# Minibinder design review: a conserved protein from Enterobacterales

The target was a conserved protein from Enterobacterales.

Target sequence: MKKVLIAGFISLAAGAFSFSAHAQQGGWNTNLTGPSFQYKGALASSPALLPPSGLGVTAAQSVTVIYWRYQLKSPAPIDLAVKLCAANRCVNLDGASGQTYGLQGVPANSEFRMLFYVPGSGRMVTSVDVASNEISVNYK

Starting binder sequence: SEEAKEQAQQYFEFFAEEVDEMYGNDDAFLESYARVMLEEKAIRSNPAMKAEFRRLVDEYRRRRQ

This is the structural model for those sequences.
Amino acid sequence: MKKVLIAGFISLAAGAFSFSAHAQQGGWNTNLTGPSFQYKGALASSPALLPPSGLGVTAAQSVTVIYWRYQLKSPAPIDLAVKLCAANRCVNLDGASGQTYGLQGVPANSEFRMLFYVPGSGRMVTSVDVASNEISVNYK
Amino acid sequence: SEEAKEQAQQYFEFFAEEVDEMYGNDDAFLESYARVMLEEKAIRSNPAMKAEFRRLVDEYRRRRQ
């Protein structure tokens, strides 16, 4: 290599350093309403949170991080427990919004569900009505 | 098939672990969680796996009664 080409070709490695790794990355977002429930002791599930149609997300792609948010129509019961689940894995959600790596590695086209639960028994004075379940699934 | 039974066992073990972590003896919780699991795509799309998962859950509920 001539001296001038070495100095000028730090960017030359640029053509060779152009990785295709980013070509496999992507993300999708879905937002659905529900569930509604008024009894303690039983789990209630959102509808399946799926990739929007036409995106071509496949099981060969793997989840990295999920940004999640849910909104209730009324203040949450004190002991409300919420999980985000896909396949045979769940993570506990703390608060009403956040991010999680706890589903890393599941298929990116999984059917995600938010599961809501209030410990105990009996009817609550006010129903729990989930106005919004939003996930932003990132994958590679 | 034997593959479907093995897959059902894996989902059942996950289910049982979650139930044990979340106040173990509440039958209403157990029933509602099992119903959610039966909606999982891998289970609902495979009748043999679905049937085996139900059998395992029913046995688990009987043992806890």

All structures and outcomes here were computed, and none was confirmed by experiment.

## The binder's loop at position 40 and helix 1

The first candidate, E40S, left predicted binding about the same. In a binder loop, E40 had rested against target A87 and hydrogen bonded to its backbone, whereas serine only grazed target E111. New contacts elsewhere may have offset the loss: binder M22 met target L43, binder V36 met target S45, and binder K41 formed a backbone hydrogen bond with target E111. The starting design remained the baseline.

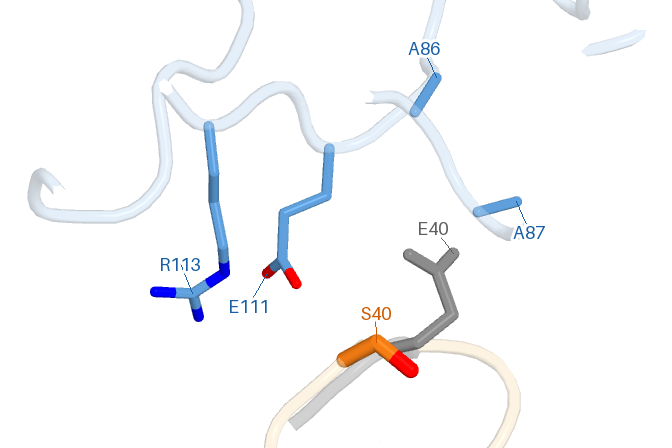
E40S near target A87, E111 and R113, with the old side chain in gray, the new one in orange and target residues in blue. Each close-up shows one of several predicted models, with close polar atoms joined by dashes; the text follows the consensus of the predictions, so the two can differ.

With E18W, predicted binding was much weaker. E18, on binder helix 1, had formed a salt bridge with target K83. Tryptophan removed the charge and added a bulky ring that may have been hard to accommodate, but the candidate could not be placed reliably on the target, so its contacts were unknown.

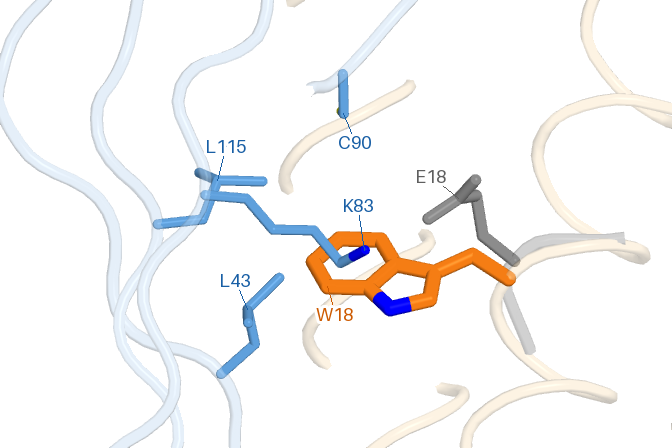
E18W beside target L43, K83, C90 and L115.

E18V+E39L was predicted to bind far worse. Both binder glutamates became hydrophobic: E18 had paired with target K83, while E39 had only brushed target E111 and R113. No dependable model of the complex emerged. Losing the salt bridge was a plausible cause, although neither mutation was tried alone.

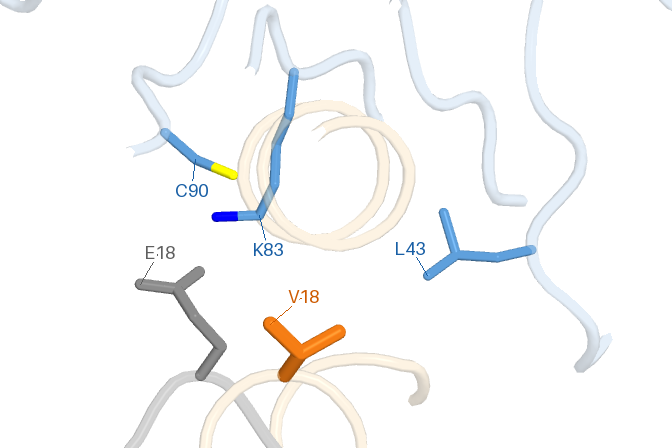
E18V, with the candidate laid onto the earlier design's pose, near target L43, K83 and C90.

F14K sent computed binding sharply down. The binder's phenylalanine had lain across target N88, R89 and C90, where a loop runs into a strand. The lysine candidate's placement was uncertain, but a flexible, charged chain was probably a poor substitute for a flat ring on that surface.

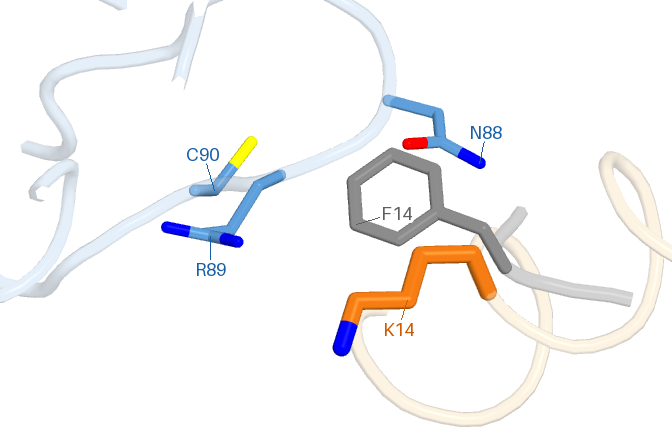
F14K next to target N88, R89 and C90.

## Binder position 22 and the target's strands

M22W was predicted to stabilize the complex greatly. On binder helix 1, methionine had touched target K83 and Y117. Tryptophan kept both and also reached target L43, A81 and L115. Its broad ring system likely covered this mostly hydrophobic patch more fully, shielding it from water. This candidate became the baseline.

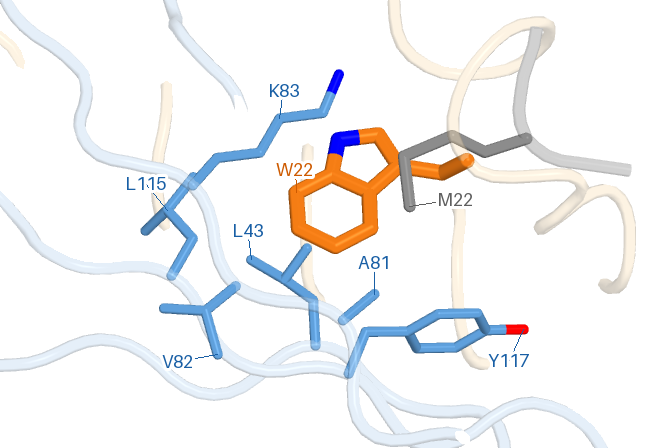
M22W among target L43, A81, K83, L115 and Y117.

## The binder's loop and helices 3 and 4

Adding K41R made predicted binding stronger. On binder helix 3, lysine had made only glancing contact with target E111 in the M22W baseline. Arginine lay against that glutamate, formed a salt bridge with it and hydrogen bonded to the backbone of target N109. Its longer reach and extra hydrogen bond donors appeared to suit this target loop, and the mutation was carried forward.

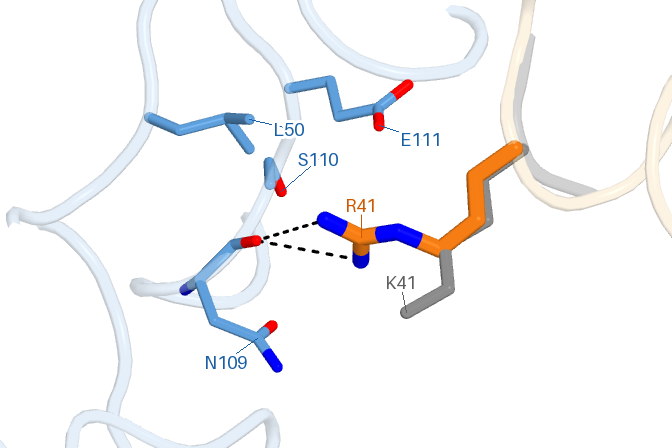
K41R alongside target L50, N109, S110 and E111.

Computed binding went up with E40S+R54A. In this baseline, binder E40 had touched target A87 and formed a salt bridge with target R113, while serine merely skimmed target E111. Position 54, on binder helix 4, had no persistent target contact before or after. Binder Y11 gained contact with target A87, but binder R41 lost its salt bridge to target E111.

These contacts did not readily explain the gain. E40S had been neutral in the starting design and R54A was never tried alone, so neither could be credited. Both were kept, making the baseline M22W+E40S+K41R+R54A.

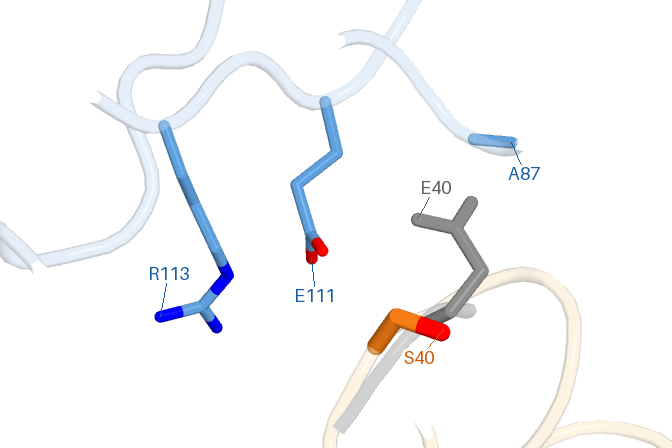
E40S near target A87, E111 and R113.

## The face formed by binder helices 1 and 2

E21R+F29V was expected to reduce affinity substantially. Binder E21 had formed a salt bridge with target K83, and arginine found no lasting partner. On helix 2, valine preserved F29's backbone hydrogen bond with target G41 and its contact with target Y117, but did not reach target L43. Binder W22 also slipped off target A81 and L115, although binder Y33 and V36 picked up the latter. The charge reversal, the smaller side chain or both could have been responsible, and the baseline stood.

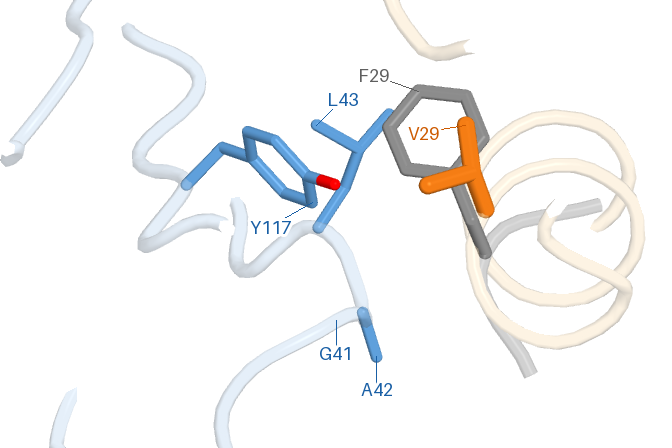
F29V beside target G41, A42, L43 and Y117.

For W22F+V36A, predicted binding was far weaker. Both mutations shrank binder side chains in contact with the target: W22 on the patch around target L115, and V36 against target S45. Reduced hydrophobic coverage was a reasonable explanation, but the modelled arrangement was too uncertain to show it.

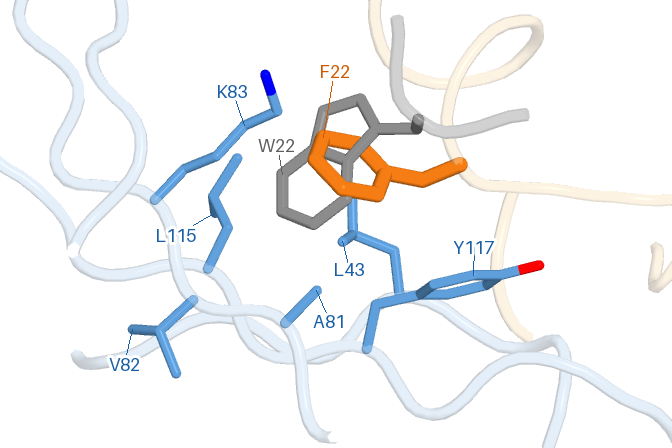
W22F with target L43, A81, K83, L115 and Y117.

F14L was predicted to destabilize the complex markedly. Leucine still touched target N88 but gave up target R89 and C90. Binder Y11 also lost target A87, and binder W22 lost target L115, which binder Y33 now contacted. Together with F14K, this suggested that position 14 depended on the ring's size and shape, and that hydrophobicity alone was insufficient.

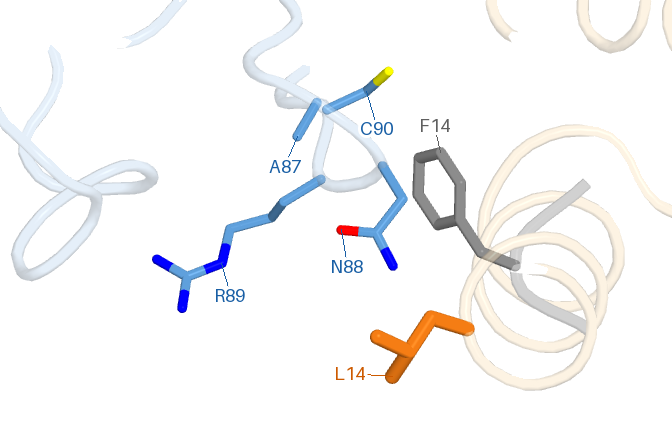
F14L near target A87, N88, R89 and C90.

Computed binding fell steeply with Y11K+F14Y. In the baseline, binder Y11 had leaned on target A87 and N88, next to the stretch covered by binder F14. The candidate yielded no trustworthy placement. A charge at position 11, or a hydroxyl at 14 in need of a hydrogen bond partner, might each have disturbed this aromatic pair, but their effects could not be separated.

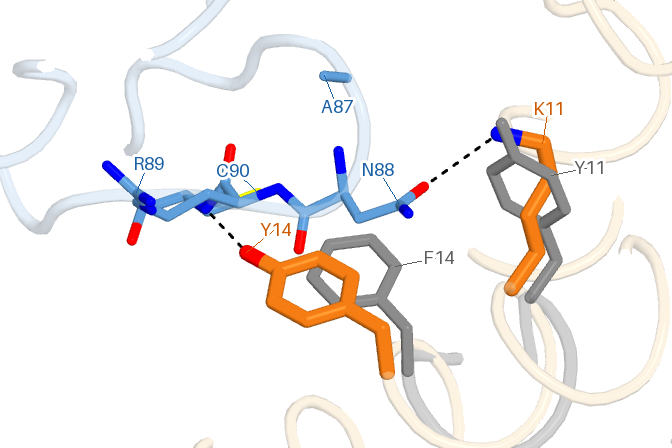
Y11K+F14Y beside target A87, N88, R89 and C90.

The E21D+F29L candidate was predicted to bind much worse. Aspartate retained the salt bridge with target K83, and leucine retained the backbone hydrogen bond with target G41 and the contacts with target L43 and Y117. Elsewhere, binder V36 left target S45, while binder A28 and Y33 gained target A42 and L115, respectively. The contacts did not account for so large a drop.

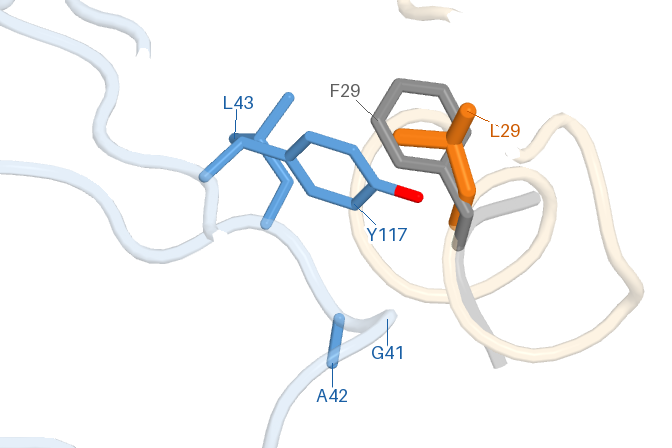
F29L alongside target G41, A42, L43 and Y117.

## The surfaces around target E111 and K83

S40D+R41H made predicted binding much weaker. Where binder S40 had lightly touched target E111, aspartate placed a negative charge close to that acidic residue. Histidine kept R41's contact and backbone hydrogen bond with target E111, but lacked its hydrogen bond to target N109. Repulsion and shorter reach may both have contributed, although glutamate at position 40 had done about as well as serine in the starting design.

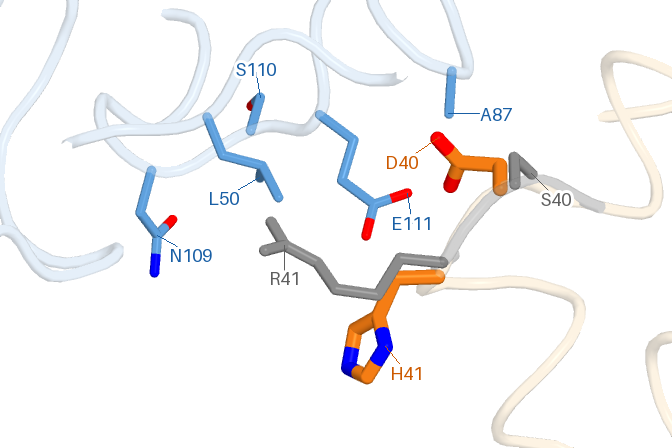
S40D+R41H near target A87, N109, S110 and E111.

W22M+R41K, which restored two starting residues, was expected to reduce affinity greatly. Methionine held no consistent contact with the patch that tryptophan had covered, and lysine stayed against target E111 without bonding to target N109. Binder E18 also lost target C90, and binder V36 lost target S45. The result agreed with the separate gains from M22W and K41R.

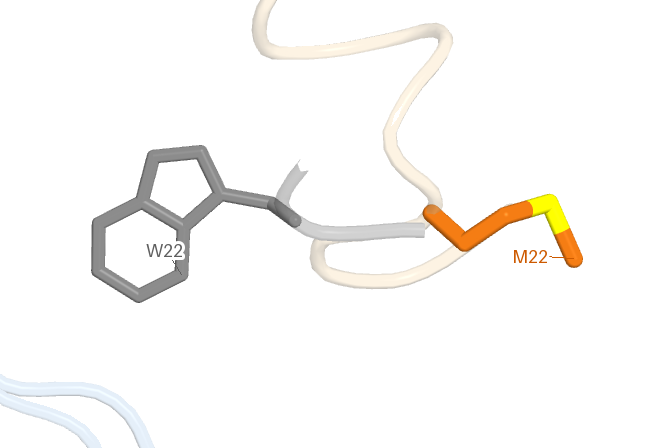
W22M, with the old binder laid onto the new pose and no target residues drawn.

With E18K, computed binding went down. Binder E18 had paired with target K83 and rested against target C90, whereas lysine lost the salt bridge and scarcely reached the cysteine. This pointed to a preference for an acid opposite target K83. Still, the drop was smaller than with E18W in the starting design, so shape or polarity probably mattered alongside charge.

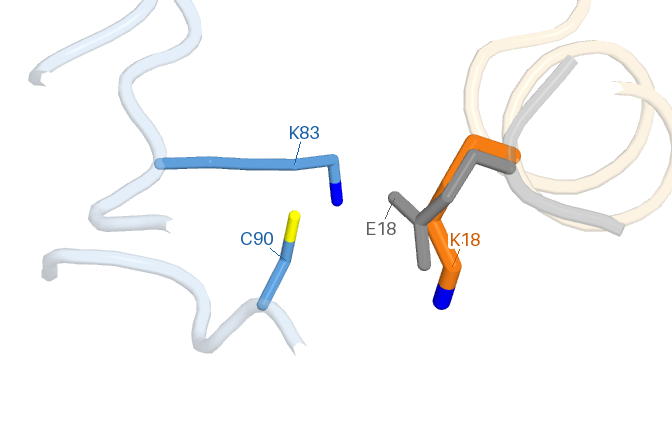
E18K next to target K83 and C90.

W22F alone was predicted to bind far worse. Phenylalanine kept target K83 and Y117 but lost target L43, A81 and L115, leaving the same partners as the original methionine. Binder Y33 gained target L115, while binder E18 lost target C90. A smaller aromatic ring apparently could not span the patch as tryptophan did.

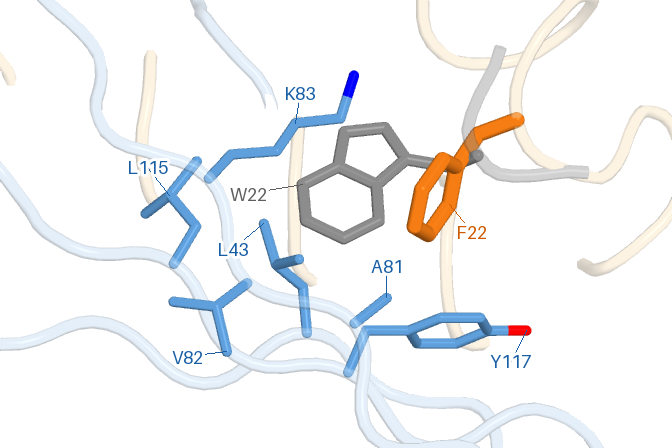
W22F among target L43, A81, K83, L115 and Y117.

E18W+S40K was predicted to destabilize the complex severely. It removed the acidic partner of target K83 and put a long, positive side chain where binder S40 had grazed target E111. With no reliable placement, new contacts could not be assigned. E18W had been very costly alone and may have sufficed here, leaving the effect of S40K unknown.

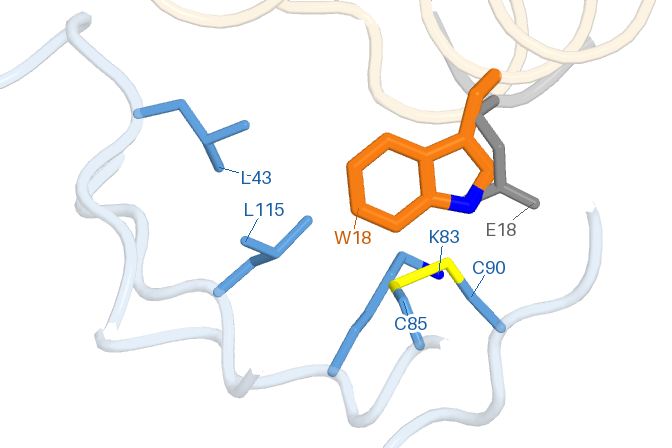
E18W near target L43, K83, C85, C90 and L115.

With W22M on its own, predicted binding was much weaker. Of tryptophan's partners, methionine retained only target Y117. Binder E18 again lost target C90, although binder A28 gained target A42. The later mutations thus seemed unable to replace the coverage that tryptophan provided, and the baseline was unchanged.

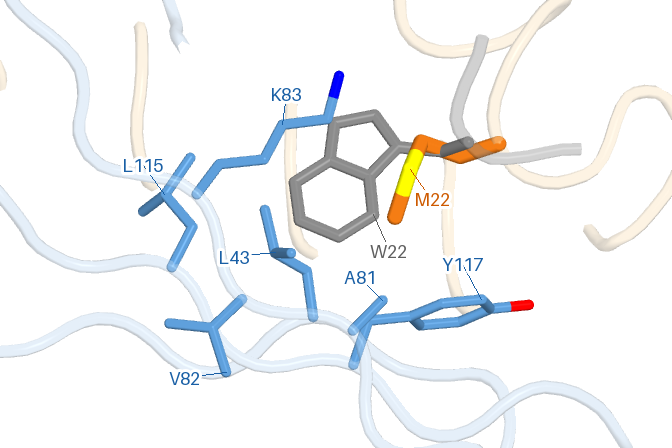
W22M beside target L43, A81, K83, L115 and Y117.

## The interface as a whole

The best design was M22W+E40S+K41R+R54A. It was predicted to bind far better than the starting design, and its interface was modelled with confidence.

Final binder sequence: SEEAKEQAQQYFEFFAEEVDEWYGNDDAFLESYARVMLESRAIRSNPAMKAEFARLVDEYRRRRQ

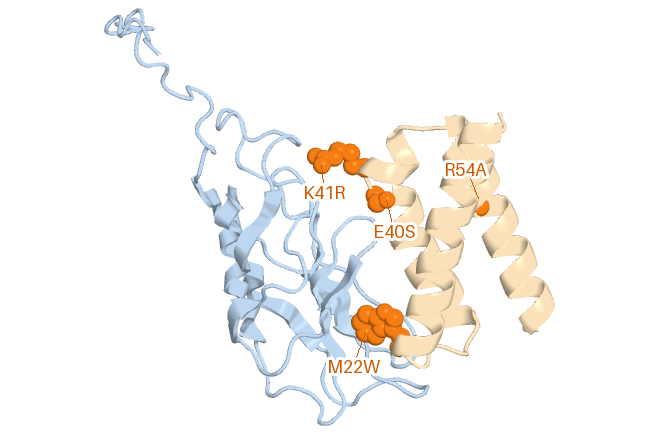
The whole final complex, with the target in pale blue, the binder in pale orange and the side chains of M22W+E40S+K41R+R54A as orange spheres.

The predictions most clearly favored two aromatic side chains on binder helix 1: tryptophan at 22, spanning target L43, A81, K83, L115 and Y117, and phenylalanine at 14, across target N88, R89 and C90. They also supported keeping binder Y11 against target A87 and N88, and binder F29 against target L43 and Y117, although those positions were only mutated in pairs. Binder S32 and Y33 also touched target L43 but were never varied.

Among polar residues, the predictions favored glutamate at binder position 18, and less certainly at 21, opposite target K83. They preferred arginine at binder position 41, probably for its hydrogen bond to the backbone of target N109, which persisted after its salt bridge was gone. Serine at 40 and alanine at 54 were favored as a pair, for no clear structural reason.

The changes to avoid in the binder, according to these predictions, were a smaller residue at 22, leucine or lysine at 14, and a bulky hydrophobic or positive residue at 18. Aspartate at 40 combined with histidine at 41 was also disfavored. Even conservative mutations called for caution, since E21D+F29L kept the same target partners at both positions and still greatly lowered computed binding.